# Side-chain changes in a minibinder against a bacterial thioesterase domain-containing protein

The binder covers a surface of a bacterial thioesterase domain-containing protein formed by a short N-terminal helix, the strand that follows it, and the end of a later helix with its adjoining loop. The binder is a 63-residue miniprotein that presents three strands to this surface. All structures and binding outcomes described here are computational predictions rather than measurements.

Target sequence: MSETNNLMETLGITFTHLSSGKVEAVMPVTKSVCQPFGILHGGATIALAESVAGQGSLFLCTQDEKPAGTQVSCNHLSAVKEGDTVHATGTILHLGKTTHLWNIDITTSGGRLVSSVRVLNTILK

Starting binder sequence: VSDREAIIINPRGEGEEQRRLAEELRRIAEELVASAPPDIDARFYMYLRSDGEIQILLFLRRR

Predicted structure:
Amino acid sequence: MSETNNLMETLGITFTHLSSGKVEAVMPVTKSVCQPFGILHGGATIALAESVAGQGSLFLCTQDEKPAGTQVSCNHLSAVKEGDTVHATGTILHLGKTTHLWNIDITTSGGRLVSSVRVLNTILK
Amino acid sequence: VSDREAIIINPRGEGEEQRRLAEELRRIAEELVASAPPDIDARFYMYLRSDGEIQILLFLRRR
Repeated sequence: MSETNNLMETLGITFTHLSSGKVEAVMPVTKSVCQPFGILHGGATIALAESVAGQGSLFLCTQDEKPAGTQVSCNHLSAVKEGDTVHATGTILHLGKTTHLWNIDITTSGGRLVSSVRVLNTILK
Repeated sequence: VSDREAIIINPRGEGEEQRRLAEELRRIAEELVASAPPDIDARFYMYLRSDGEIQILLFLRRR
């Protein structure tokens, strides 16, 4: 059992669905996750995506396996203003013995695509 | 391999009530995990939010 104060708690990330190969989560776009102009920081978006992939891989892993993020690729496609909520949908693209590749689409509440993310997790024993 | 969903529970408590609730829920979840039969994968993850919500993700499935 880990410490209760962590980045996912700090960013306000909440999981809304978690099944084999599918993860959904939300993150409110508060001032603390925005750059100085009041626009969601691209790095916070990436942190959301990595959190989604990490939790998804944990669900697919056995108790003795630990996923570790080893590559992230992200295209930021539209801006999000403070006050909105972003939705992350993670889907598994490759479920290997030593690697998991996730696709994470991040959208506004209205469905507009904000960022398209790929996360590679290496599975450690 | 099971395609079952994780169980997601979002109880809520304010201030000290949230902390007390989280401690009690953690104790219960740890006991459940410890008492699980060997063929059951039992794990949980808990996240506390500043608005008083507690999120518990519970994995319970046959290995």

Each variant is made from, and compared with, the best design so far, called the parent. Target residues are always identified as such; all others belong to the binder.

## 1. P11A, D41E and S50P

Together, P11A, D41E and S50P are expected to help. D41 only grazes target C61, whereas E41 rests against target T62 and Q63 and hydrogen-bonds to the latter's backbone, plausibly through its longer reach. P50 brushes target E9 and T10, and position 11 makes no lasting contact. Elsewhere, R4 engages target F59 and L60, while A6 loses its backbone bond to target L18. No single change can be credited, and all three carry forward.

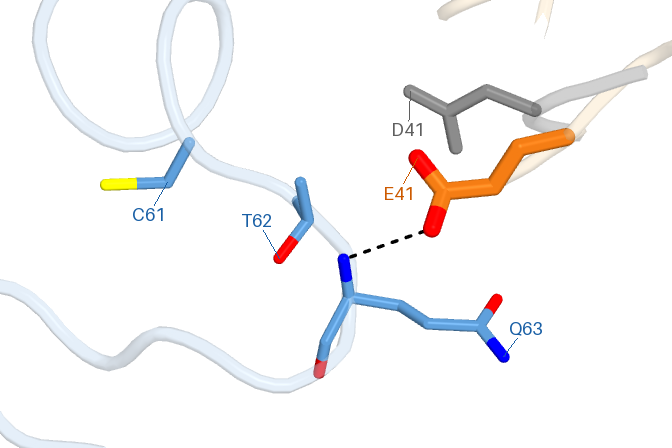
D41E beside target C61, T62 and Q63, with the old side chain in gray, the new one in orange and target residues in blue. Here and below, any dashes link polar atoms that lie close in one sampled model; only those that persist from model to model count as bonds in the text.

## 2. A6I and Q55N

A6I with Q55N is expected to hurt considerably. Like alanine, I6 lies against target L18 and F59. The shorter N55 keeps the hydrogen bond to the backbone of target F15 but no longer packs against that residue. Crowding at position 6 or reduced reach at 55 could be responsible.

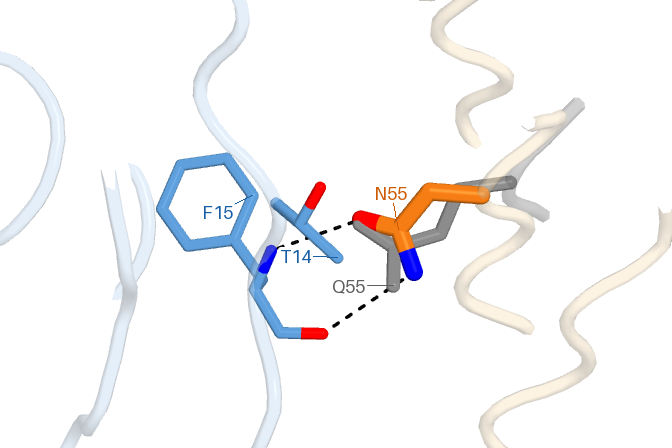
Q55N next to target T14 and F15.

## 3. A6D and A22V

The pair A6D and A22V is expected to hurt severely, and the complex cannot be modeled with confidence. In the parent, A6 sits against target L18 and F59, while A22 merely skims target M1. Placing a carboxylate on that nonpolar patch is the likelier cause, although no new contacts are available to confirm it.

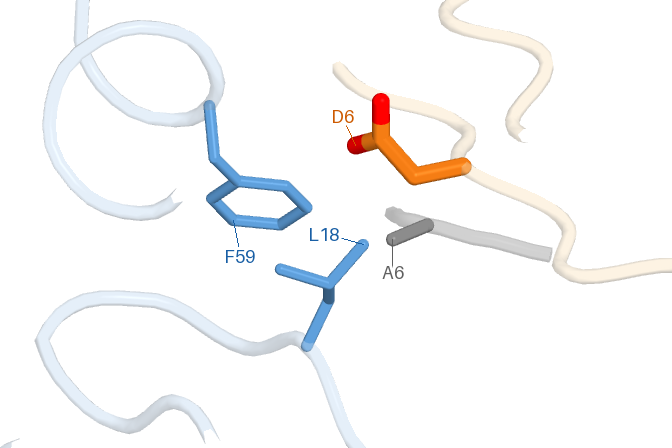
A6D with target L18 and F59.

## 4. I8Q and E23P

Combining I8Q and E23P is expected to hurt substantially. I8 covers target T16 and H17, but the polar Q8 retains only the threonine. P23 gives up the glutamate's contact with target M1, and Q55 separates from target T14. Proline may also distort the binder's helix, because it lacks a backbone amide hydrogen.

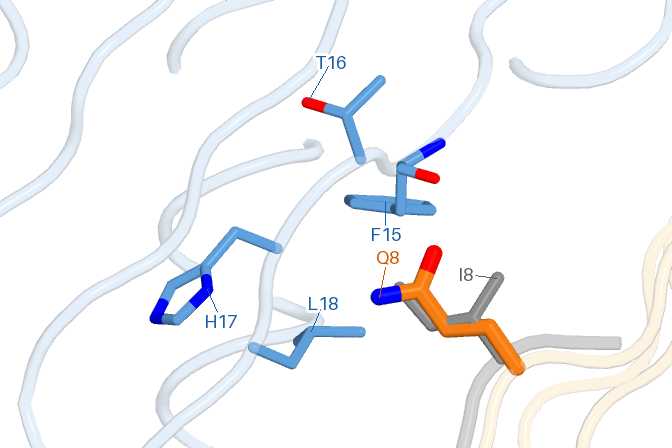
I8Q alongside target F15, T16, H17 and L18.

## 5. R43I and M46Q

R43I and M46Q are expected to hurt. R43 hydrogen-bonds to the backbone of target L58 and C61 and leans on target Q63; I43 has no stable contact. Position 46 only grazes target E9 before and after. The loss probably reflects the value of a long hydrogen-bond donor where the target helix ends.

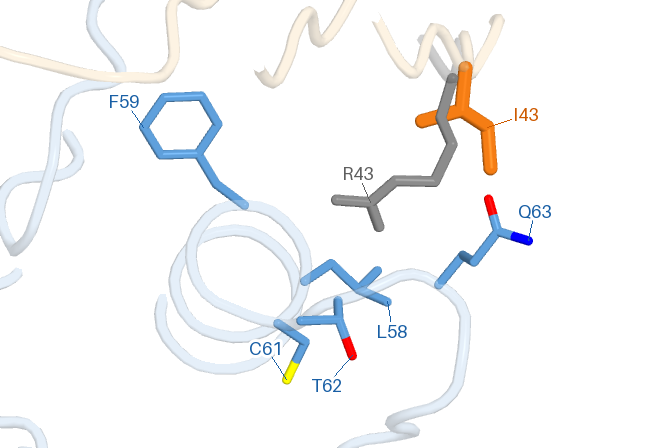
R43I near target residues L58 through Q63.

## 6. R49F and E53L

The changes R49F and E53L are expected to help, and both enter the parent. R49 contacts target G12 and T14, hydrogen-bonding to the threonine. F49 forgoes that bond but spreads across target E9, G12, I13 and T14, suggesting that a flat ring suits this stretch. Position 53 remains in marginal contact with target T14, and I8 gains packing against target F15.

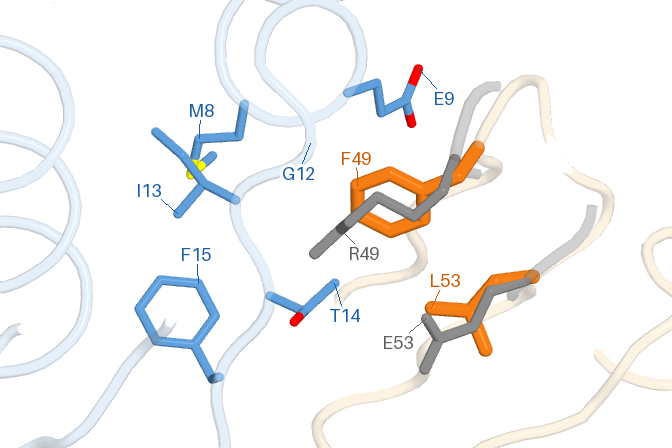
R49F and E53L with target M8, E9 and G12 through F15.

## 7. Y47F, Q55L and R61H

A variant carrying Y47F, Q55L and R61H is expected to hurt. F47 stays against target M8 and E9 but lacks the hydroxyl to bond with target Q55. The binder's L55 loses both the packing and the backbone hydrogen bond at target F15. H61 bonds to the backbone of target F59 instead of target L60. The hydrogen bonds lost at 47 and 55 may explain the decline.

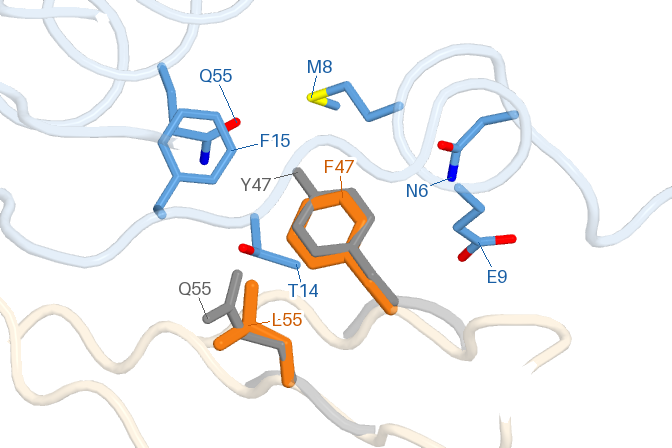
Y47F and Q55L among target N6, M8, E9, T14, F15 and Q55.

## 8. A6V and L57S

Introducing A6V and L57S is expected to hurt greatly, leaving no reliable placement of the binder. In the parent, L57 meets target F15, L18 and Q55, and A6 meets target L18 and F59. A small, polar serine would presumably leave this largely hydrophobic patch underfilled, while valine adds bulk nearby.

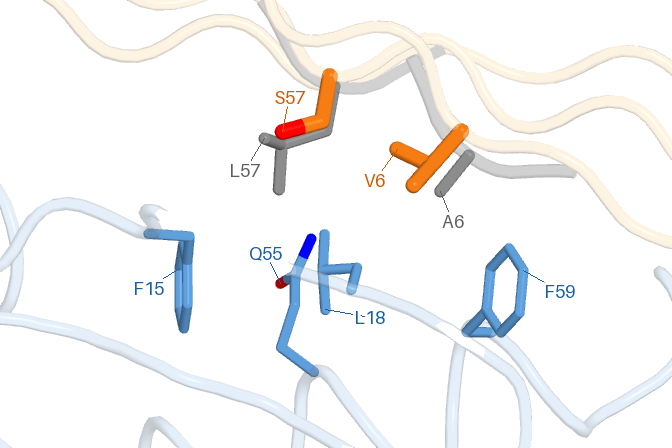
A6V and L57S with target F15, L18, Q55 and F59.

## 9. Y45E, Y47R and R61N

Y45E, Y47R and R61N are jointly expected to hurt. E45 exchanges packing against target L58 for a hydrogen bond to target Q55. R47 preserves the tyrosine's contacts with target M8, E9 and Q55, but the short N61 loses the bond to the backbone of target L60, as does R4. The new polar contact apparently does not repay these losses.

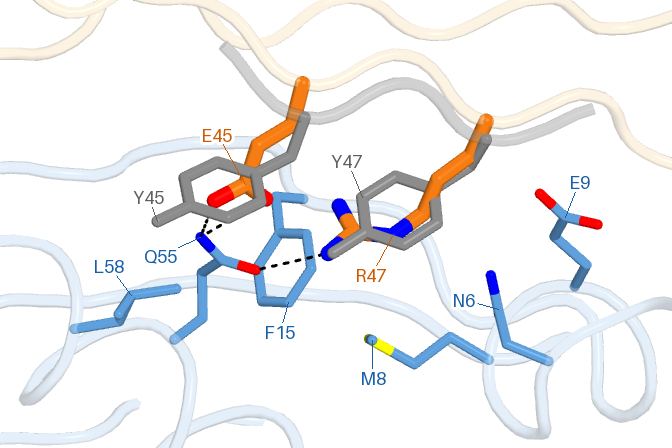
Y47R and Y45E near target M8, E9, Q55 and L58.

## 10. R4V, Y45K and Q55V

The set R4V, Y45K and Q55V is expected to hurt badly, and it yields no trustworthy bound structure. In the parent, R4 engages target F59 and L60, Y45 covers target L58, and Q55 lies along target T14 and F15. With separate parts of the interface altered at once, the cause cannot be localized.

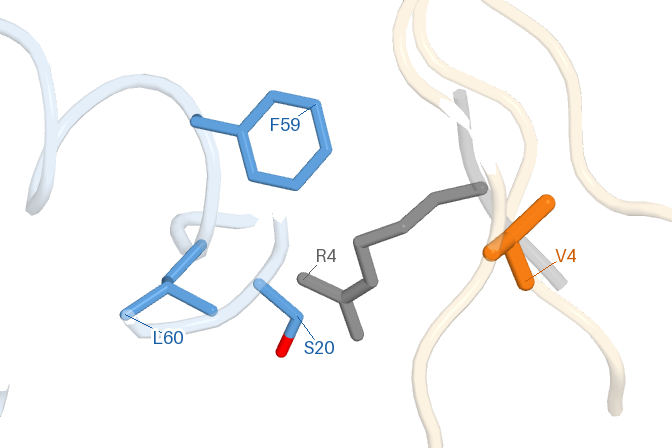
R4V beside target S20, F59 and L60.

## 11. A6E and L48R

Pairing A6E with L48R is expected to hurt. R48 retains the bond to target E9, which uses the binder's backbone. E6 adds target S19 to the alanine's contacts with target L18 and F59, but the binder's F59 loses its packing against target Q55 and L58. The larger, charged residue at 6 may disturb the neighboring fit.

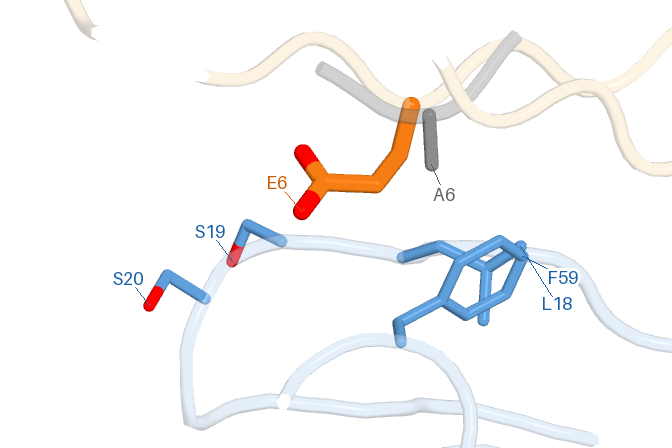
A6E with target L18, S19, S20 and F59.

## 12. R43V, L53V and R61M

Taken together, R43V, L53V and R61M are expected to hurt markedly. V43 loses the bonds to the backbone of target L58 and C61, and M61 loses the bond to target L60. V53 gives up only a faint contact with target T14. As in variant 5, nonpolar side chains seem unable to replace arginine at this helix end.

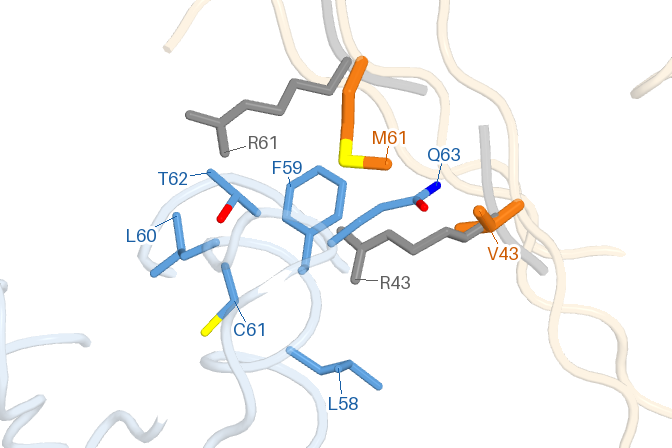
R43V and R61M around target residues L58 through Q63.

## 13. Y45F and L48V

Y45F with L48V is expected to help, and this variant becomes the parent. F45 still covers target L58, and V48 keeps the backbone bond to target E9. Elsewhere, Y47 reaches target N6 and R4 bonds to the backbone of target F59. Phenylalanine may better suit a leucine neighbor, and valine generally favors strands, but the unchanged local contacts do not explain the gain.

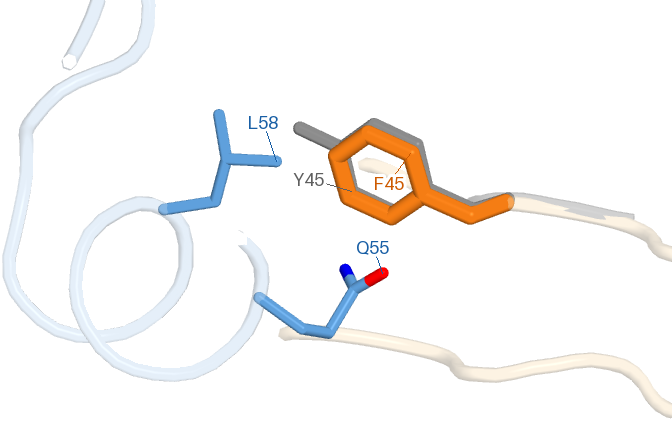
Y45F next to target Q55 and L58.

## 14. E41Q, F49M and L57I

The combination of E41Q, F49M and L57I is expected to hurt considerably. Q41 hydrogen-bonds to target Q63 but no longer packs against that loop. M49 leaves target G12 and I13 uncovered, and I57 loses target L18. Reduced packing at all three sites probably outweighs the restored backbone bond between A6 and target L18.

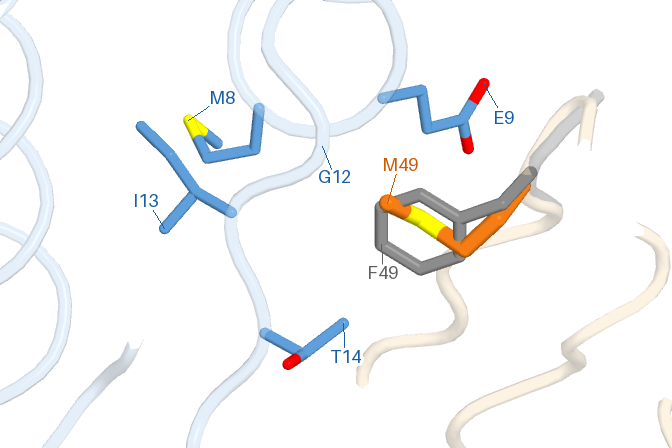
F49M with target M8, E9, G12, I13 and T14.

## 15. R4F and Y47E

R4F plus Y47E is expected to hurt severely. F4 contacts target S19, S20 and F59, but the arginine's bonds to the backbone of target F59 and L60 disappear. E47 bonds to target N6, loses target M8, F15 and Q55, and brings its negative charge close to target E9. Repulsion and lost aromatic packing are plausible causes, and E41 also detaches from the target loop.

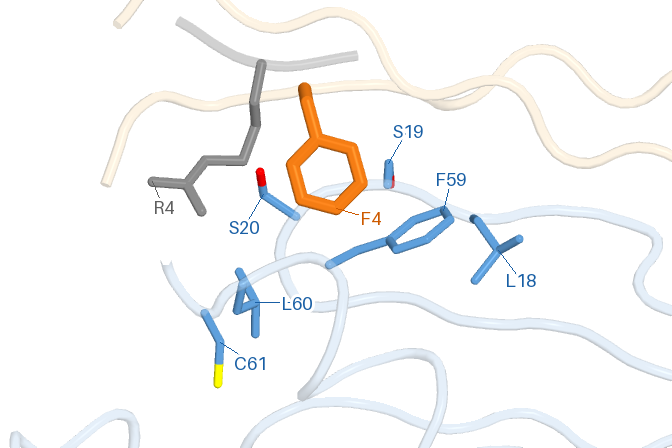
R4F near target L18 through S20 and F59 through C61.

## 16. F45M and V48L

Making F45M and V48L together is expected to hurt substantially. The contacts with target L58 and E9 persist, although R4 shifts from target F59 and L60 toward target S20. Because L48 is also present in variant 6, the size of the decline points toward methionine, which may cover target L58 less effectively than a rigid ring.

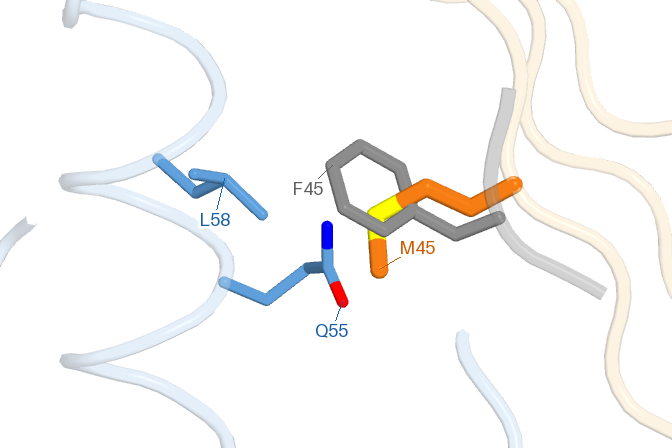
F45M beside target Q55 and L58.

## 17. A6V and E41Q

A6V and E41Q are expected to hurt. V6 retains contact with target L18 and F59, whereas Q41 only skims target T62 and Q63 and loses the glutamate's bond to the target backbone. R43 also loses its bond to target L58. Either a looser hold on the loop or added bulk at 6 could contribute.

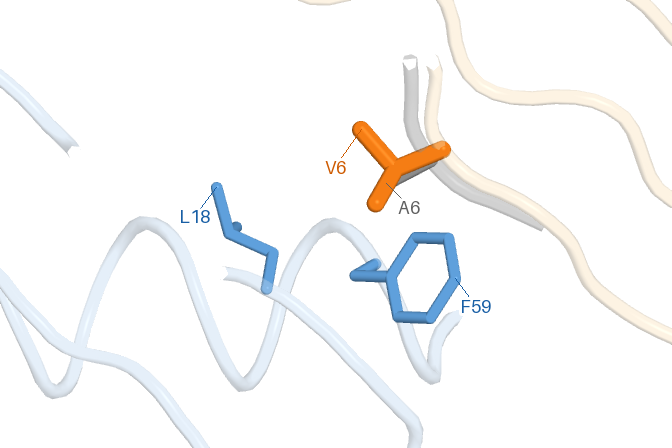
A6V alongside target L18 and F59.

## 18. R19G and L57A

The pair R19G and L57A is expected to hurt greatly. Where L57 packs against target F15, L18 and Q55, A57 just brushes target L18, probably leaving a cavity. Position 19 has no persistent target contact in either form, but glycine could destabilize the binder's helix.

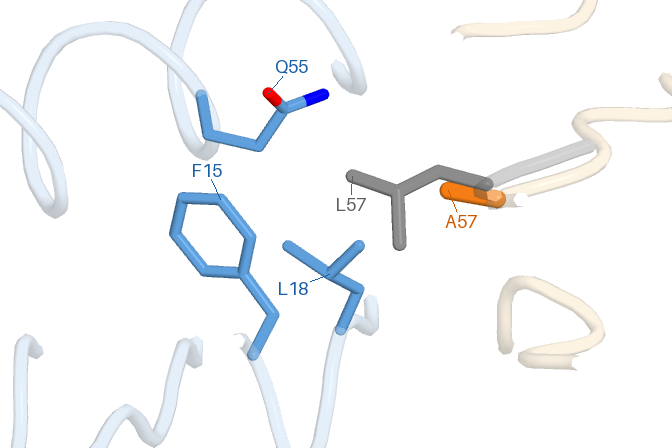
L57A with target F15, L18 and Q55.

## The resulting design and what the predictions favor

The best design is variant 13, which carries P11A, D41E, Y45F, L48V, R49F, S50P and E53L. It is predicted to be a far better binder than the starting design, and its interface is modeled with confidence.

Final binder sequence: VSDREAIIINARGEGEEQRRLAEELRRIAEELVASAPPDIEARFFMYVFPDGLIQILLFLRRR

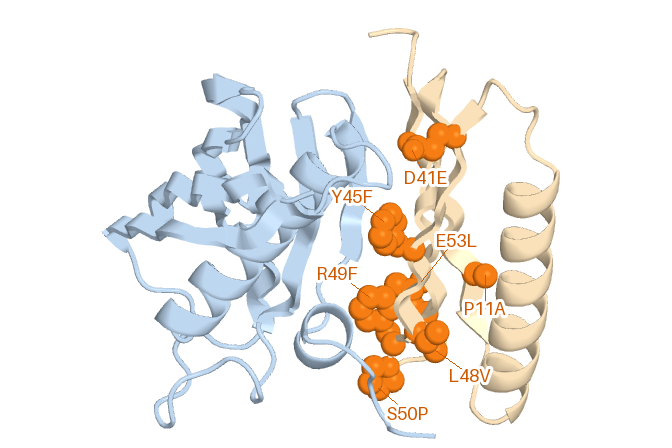
The final complex, with the target in pale blue, the binder in pale orange and side chains that differ from the start as orange spheres.

The predictions favor a hydrophobic center bordered by hydrogen bonds, many of them to the target backbone. Because changes occur in groups, preferences at individual positions remain inferences. At the center, the binder's L57 and F59 together cover target F15, L18, Q55, L58 and F59. Beside them, the models favor a small alanine at 6, isoleucine at 8 along the target strand, and an aromatic ring at 45 over target L58.

Toward the target's N-terminal helix, tyrosine at 47 supplies both packing and a hydrogen bond, and phenylalanine at 49 covers target G12 through T14. Position 48 binds through its backbone, with valine in the best design. Glutamine at 55 has the length and polarity to pack against target F15 and bond to its backbone. At the end of the later target helix, the favored residues are long and polar: arginines at 4, 43 and 61, and glutamate at 41.

The predictions argue against enlarging or charging position 6, shrinking or reshaping L57, removing the rings at 45, 47 and 49, placing an acid beside target E9, and replacing the arginines at 4, 43 and 61 with short or nonpolar side chains.